Fitting a nanobody to the strands of a Rhodobacterales protein

The surface this nanobody covered was a patch of beta strands and neighboring loops on a Rhodobacterales protein annotated as argininosuccinate lyase, possibly just one of its domains. The patch offered exposed backbone, valines and a leucine, some charged side chains and a tryptophan. Every complex here was modeled, so the binding outcomes are predictions rather than measurements.

The target sequence: MKATLRLTLATLALAATTLQAAAYDRTVRIHNDTGLTLVRFQSTNSGAKRWGSDVMGASTLPTGGAMKLHFDNAEGYCEFDFKAVFSDGTVLQKARVNVCETGDYYYTE

The starting nanobody: QVQLQESGGGLVQAGGSLRLSCAASGRTSSINAMGWFRQAPGKEREFVATIDWDDGATYYTDSVKGRFTISRDNAKNTVYLQMNSLKPDDTAVYYCAAINSQRYNWKNPSDYDYWGQGTQVTVSS

Numbering runs sequentially along each chain, with no antibody scheme. At the start, the binder's CDR3 loop lay along target residues Asp88 to Gln93, while its CDR2 loop faced target Arg40, Gln42, Trp51 and Lys83. Each design carried swaps in the binder and was compared with the best so far, the working design.

The first swap was W106F in CDR3, where the tryptophan had rested on target Val85, Gly89 and Val91. It was predicted to improve binding greatly and became the working design. Phe106 kept Gly89 and Val91 and added a backbone hydrogen bond to Gly89, while binder Tyr59 picked up Val85. The smaller ring may have let the loop settle closer.

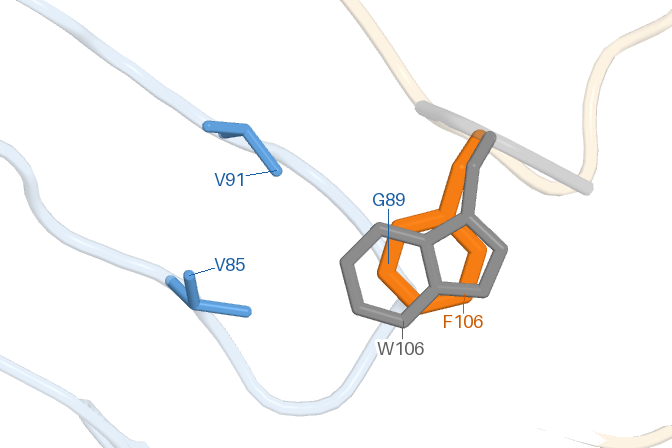
W106F beside target Val85, Gly89 and Val91, with the old side chain gray, the new one orange and target residues blue. Each close-up shows one of several predicted models, with close polar atoms joined by dashes; the text counts only contacts that most of the models share.

Q102L replaced a CDR3 glutamine that lay against target Gln93 and shared a backbone hydrogen bond with it. Predicted binding hardly moved, so the swap was dropped. Leucine kept both contacts, as neither needs a polar side chain. Elsewhere, binder Asp55 gained a salt bridge to target Lys83, and binder Tyr59 left target Val85.

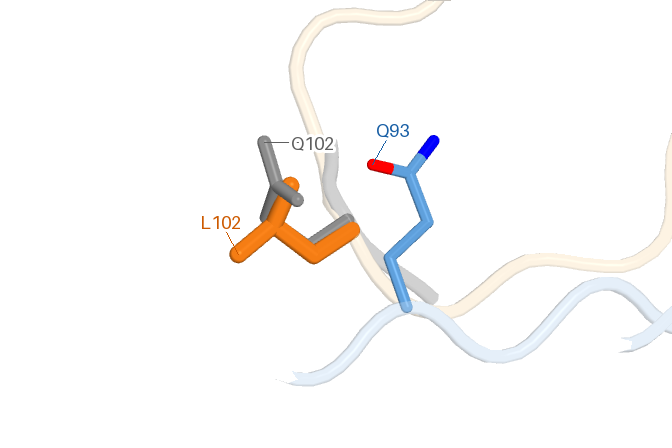
Q102L beside target Gln93.

Y104F removed the hydroxyl from a CDR3 tyrosine that paired backbones with target Val91 and leaned on it. This was predicted to impair binding severely and was discarded. Phenylalanine made the same contacts, which leaves the loss unexplained.

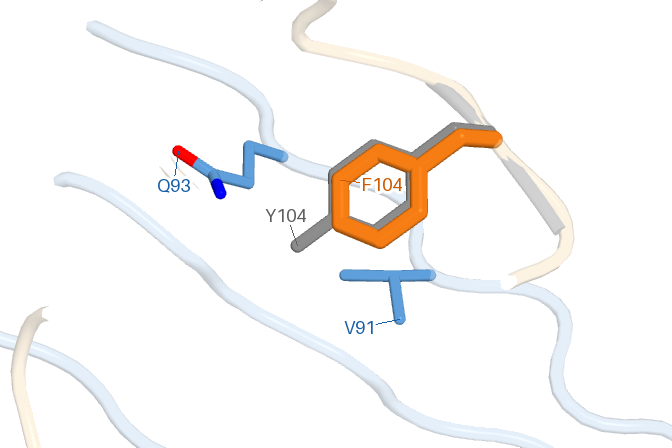
Y104F near target Val91 and Gln93.

The next design combined D54G, A57V, Y104F and K107R. Binder Asp54 had hydrogen-bonded to and pressed against target Trp51, while Ala57 touched target Arg40, Tyr104 target Val91, and Lys107 target Asp88. The set was predicted to improve binding, and all four swaps entered the working design.

Val57 and Phe104 kept their partners, whereas Gly54 and Arg107 only grazed the target. Binder Asp55 traded its salt bridge with target Arg40 for one with Lys83 and settled against Trp51, and binder Gln102 added a hydrogen bond to target Gln93. A rearranged CDR2 may have helped, though no single swap can be credited.

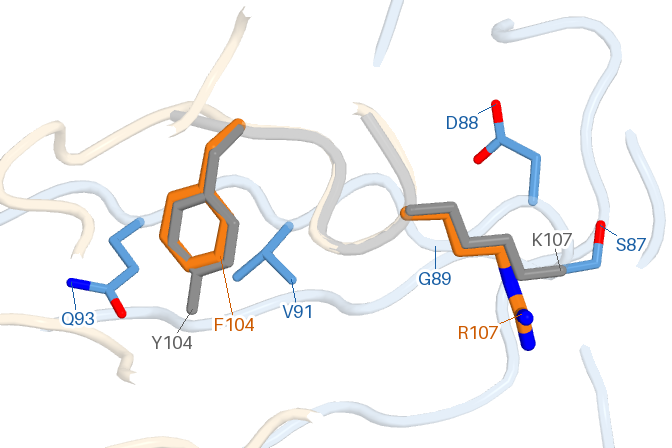
Y104F and K107R with target Ser87, Asp88, Gly89, Val91 and Gln93.

G54E and F106M changed the glycine skimming target Trp51 and the ring lying on target Gly89 and Val91. The prediction was a steep loss of binding, and the pair was rejected. No reliable pose emerged, so neither the added charge nor the missing ring could be singled out.

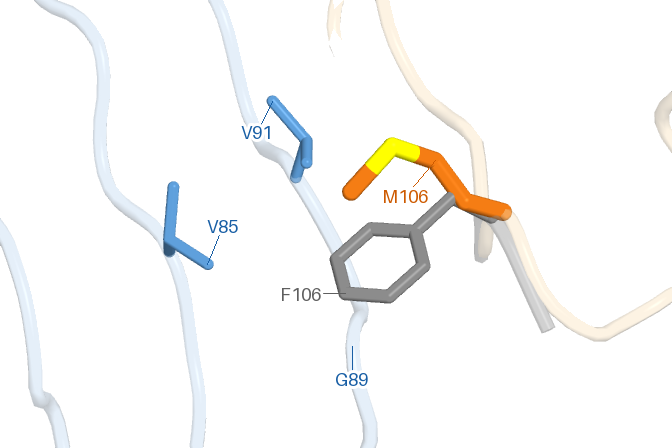
F106M with target Val85, Gly89 and Val91.

R103H and F104W altered the CDR3 residues resting on target Leu92 and Val91. With no real change in predicted binding, the working design stood. Both newcomers kept those contacts, and Trp104 also reached target Gln93, but binder Phe106 slipped off Val91. This stretch seemed able to accept other bulky side chains.

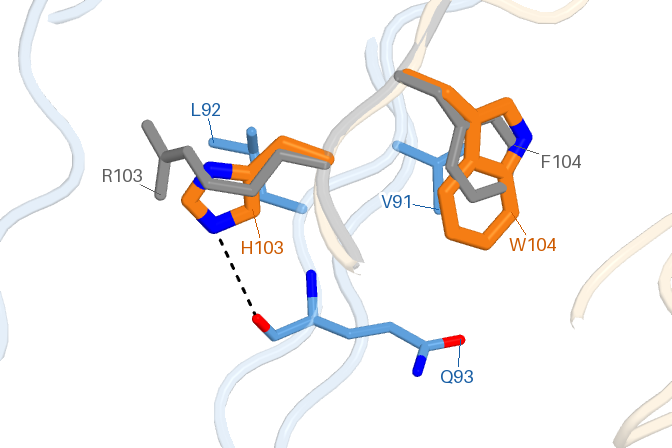
R103H and F104W along target Val91, Leu92 and Gln93.

G54E, beside target Trp51, was then paired with N105L. Binder Asn105 had hydrogen-bonded to target Asp88, including its backbone, and nestled against Gly89 and Thr90. The pair was predicted to impair binding sharply and was set aside. Its placement was uncertain. Leucine cannot make asparagine's side-chain hydrogen bonds, but the glutamate could also have been responsible.

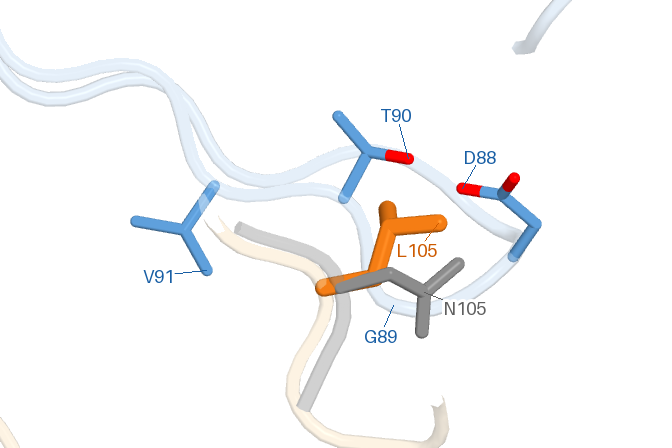
N105L laid onto the earlier design's pose, with target Asp88, Gly89, Thr90 and Val91.

G54F put a ring where glycine had just brushed target Trp51. Predicted binding fell a long way, and glycine stayed. Phe54 merely skimmed target Lys49 and Trp51. Binder Arg107 gained a hydrogen bond to the backbone of target Asp88, but binder Phe106 lost Val91. The extra bulk apparently disturbed the fit without finding a useful partner.

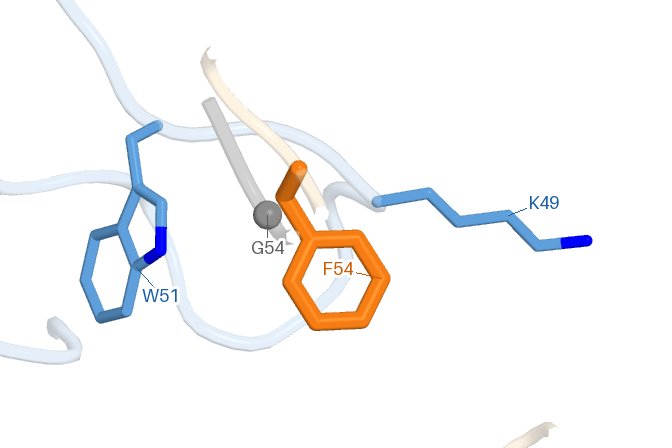
G54F near target Lys49 and Trp51.

R103Y, F104S, N105T and R107N rewrote much of CDR3, replacing residues that contacted target Leu92, Val91 and the Asp88 to Thr90 turn. Together they were predicted to impair binding badly, and none was kept. The binder could not be placed with confidence, perhaps because a ring and an amide were removed at once.

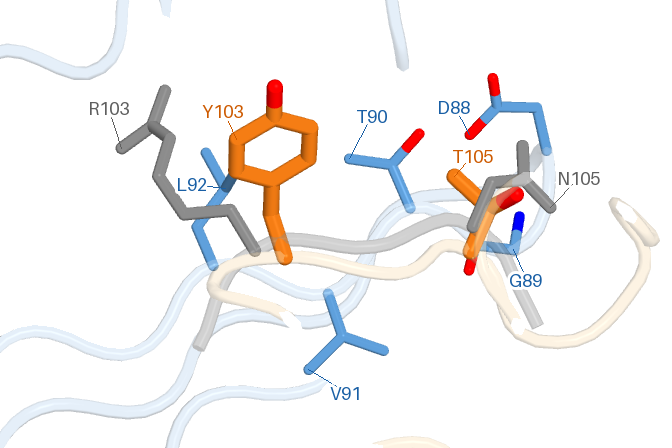
R103Y and N105T laid onto the earlier design's pose, with target Asp88 through Leu92.

D55S shortened the CDR2 aspartate that hydrogen-bonded to target Gln42, lay against Trp51 and formed a salt bridge with Lys83. The swap was predicted to impair binding and was not adopted. Serine made only glancing contact with these residues, probably lacking both the charge and the reach.

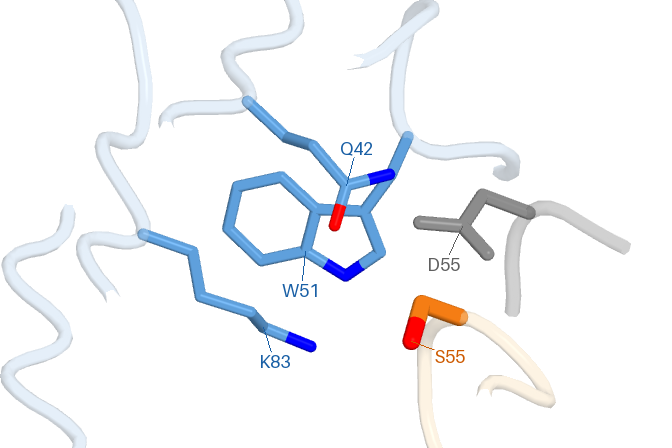
D55S among target Gln42, Trp51 and Lys83.

F104Y and F106V changed the binder rings flanking target Val91, the latter also touching Gly89. A large drop in predicted binding ruled them out. The backbone bonds survived, but Val106 did not reach Val91. Binder Asp55 also left target Trp51, and binder Gln102 lost its extra bond to Gln93. Valine may have been too short, although it was not tested alone.

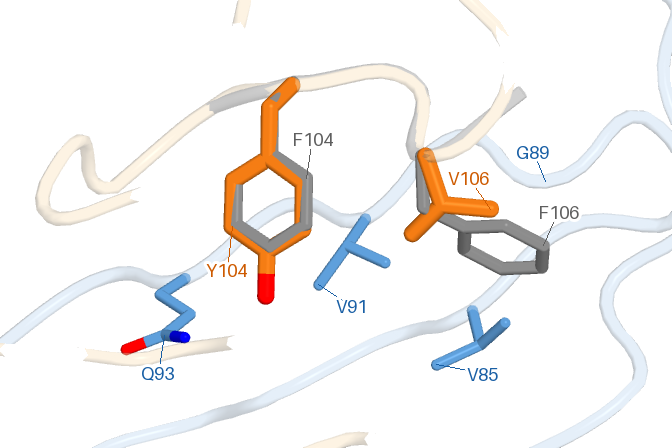
F104Y and F106V with target Val85, Gly89, Val91 and Gln93.

Y59G removed the CDR2 ring that covered target Val85. On its own it was predicted to impair binding heavily, so tyrosine remained. No trustworthy pose was found. The ring may have shielded a hydrophobic spot or supported the binder's own loops.

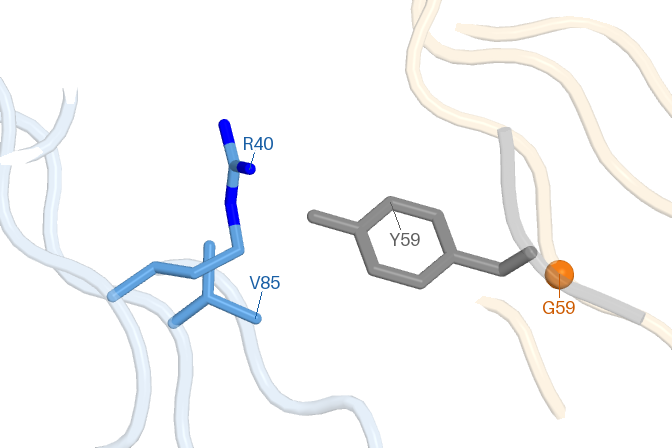
Y59G near target Arg40 and Val85.

N105F and R107A replaced the asparagine bonded to target Asp88 and the arginine grazing Asp88 and Gly89. Binding was predicted to be much weaker, and both were abandoned. The pose was unresolved, though losing polar groups beside an acidic turn was a plausible cause.

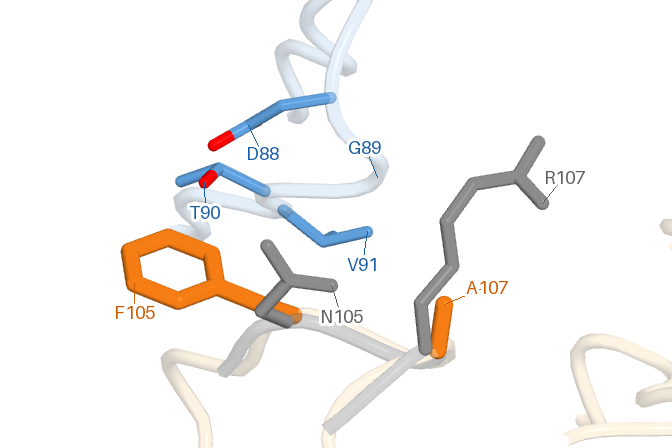
N105F and R107A laid onto the earlier design's pose, with target Asp88, Gly89, Thr90 and Val91.

N32Q and D55E each lengthened a side chain by one carbon. Asn32 in CDR1 had been at the fringe of target Gln93, while binder Asp55 engaged target Gln42, Trp51 and Lys83. The pair was predicted to impair binding greatly and went no further. Gln32 gained a hydrogen bond to Gln93, but Glu55 held only Gln42. The right charge may not have been enough at the wrong length.

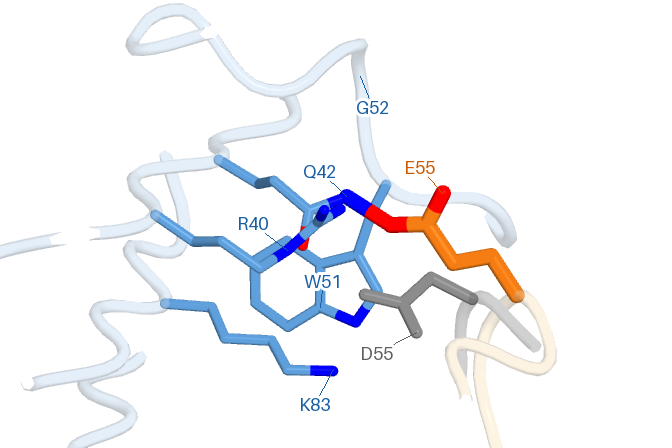
D55E with target Arg40, Gln42, Trp51, Gly52 and Lys83.

G54S and F104Y added hydroxyls at the binder positions next to target Trp51 and Val91. Predicted binding stayed about level, and the working design was retained. Ser54 hydrogen-bonded to target Lys83, and Tyr104 preserved the Val91 contacts. Binder Asp55 and Tyr59, however, lost target Trp51 and Val85 respectively, and binder Gln102 lost its extra bond to Gln93. Gains and losses may have cancelled.

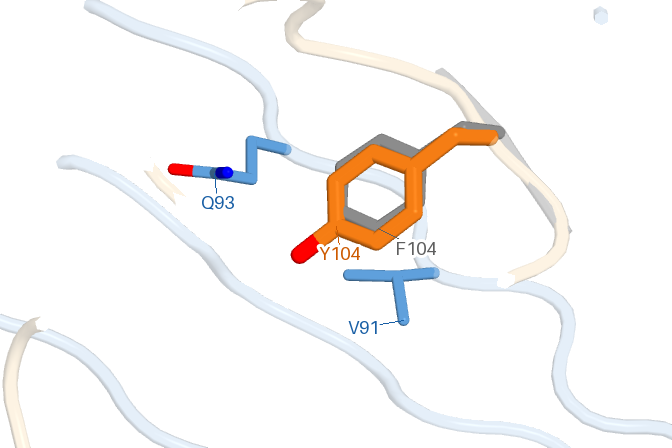
F104Y near target Val91 and Gln93.

Y59H, F104Y, N105S and R107G changed the binder's contacts with target Val85, Val91 and the turn around Asp88. The combination was predicted to impair binding severely and was dropped. Without a dependable pose, the damage could not be traced to any one swap.

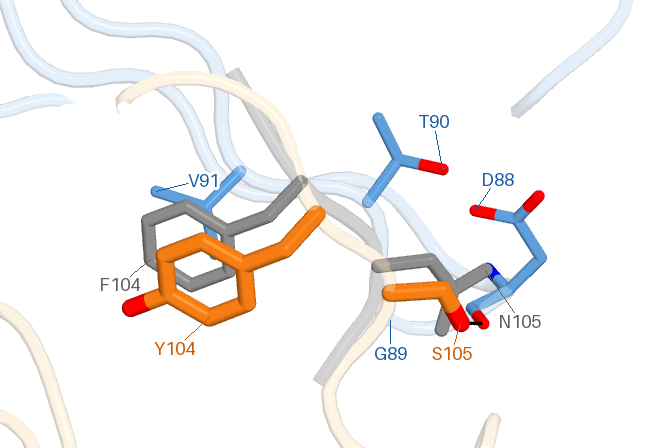
N105S and F104Y with target Asp88, Gly89, Thr90 and Val91.

G54E and Y59E placed acids at the CDR2 positions that had brushed target Trp51 and covered Val85. Predicted binding suffered greatly, and neither was kept. Glu54 lay against target Arg50 and Trp51 and hydrogen-bonded to the latter's backbone, but Glu59 only grazed target Arg40. Binder Gln102 again lost its extra bond. The new contacts probably could not compensate for the missing tyrosine.

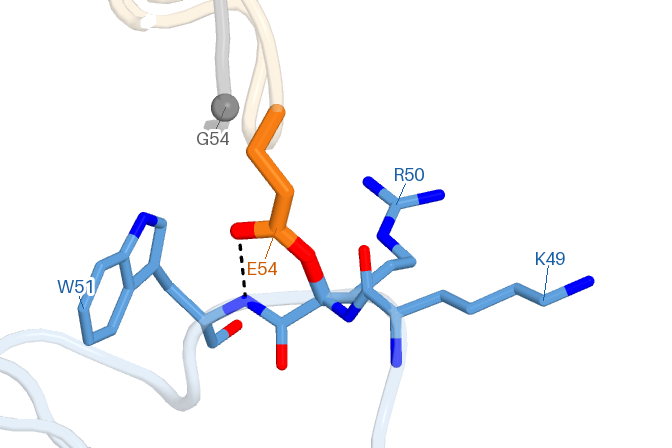
G54E beside target Lys49, Arg50 and Trp51.

Q102L and F104Y changed the binder residues paired with target Gln93 and Val91. They were predicted to improve binding, and both joined the working design. The backbone bonds and packing persisted, while the glutamine's extra hydrogen bond disappeared. These contacts did not explain the gain, and neither swap had been tried alone in this background.

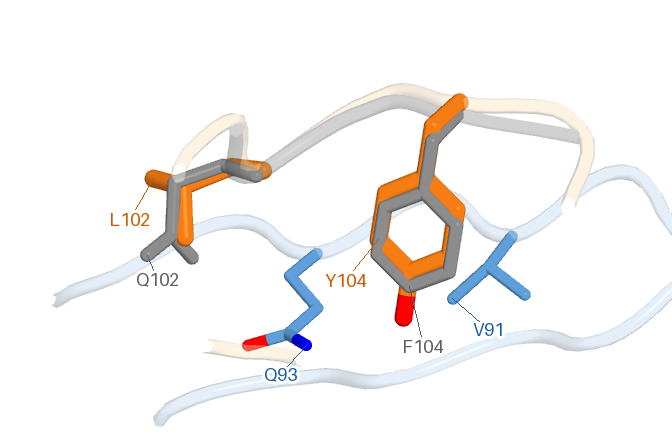
Q102L and F104Y along target Val91 and Gln93.

That design was the best overall, with a confidently modeled interface and far better predicted binding than the start. It carried D54G, A57V, Q102L, W106F and K107R, with position 104 back to tyrosine.

The final sequence: QVQLQESGGGLVQAGGSLRLSCAASGRTSSINAMGWFRQAPGKEREFVATIDWGDGVTYYTDSVKGRFTISRDNAKNTVYLQMNSLKPDDTAVYYCAAINSLRYNFRNPSDYDYWGQGTQVTVSS

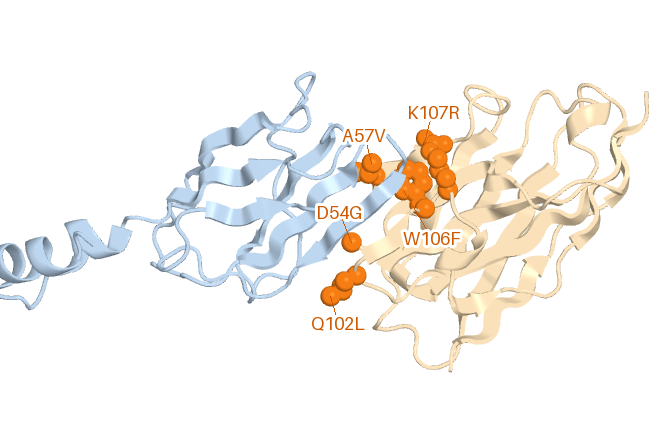
The whole final complex, with the target pale blue, the binder pale orange and side chains that differ from the start as orange spheres.

For this target, the predictions favored a CDR3 whose positions 102, 104 and 106 paired backbones with target Gln93, Val91 and Gly89. Phenylalanine suited 106 better than tryptophan. Position 104 accommodated different aromatics depending on the other swaps, 102 took glutamine or leucine, and 103 supplied a bulky side chain against target Leu92. Asparagine looked safest at 105, facing target Asp88, although it was only ever replaced alongside other residues.

In CDR2, the predictions favored aspartates at 52 and 55 facing target Lys83, with Asp55 also reaching Gln42 and Trp51, and a tyrosine at 59 near target Val85. Valine at 57 sat against target Arg40, and glycine or serine fitted at 54. They argued against phenylalanine or glutamate at 54, against removing the ring at 59, and against giving up the aspartate at 55, the asparagine at 105 or the ring at 106, with the caution that several of these lessons came only from combined swaps.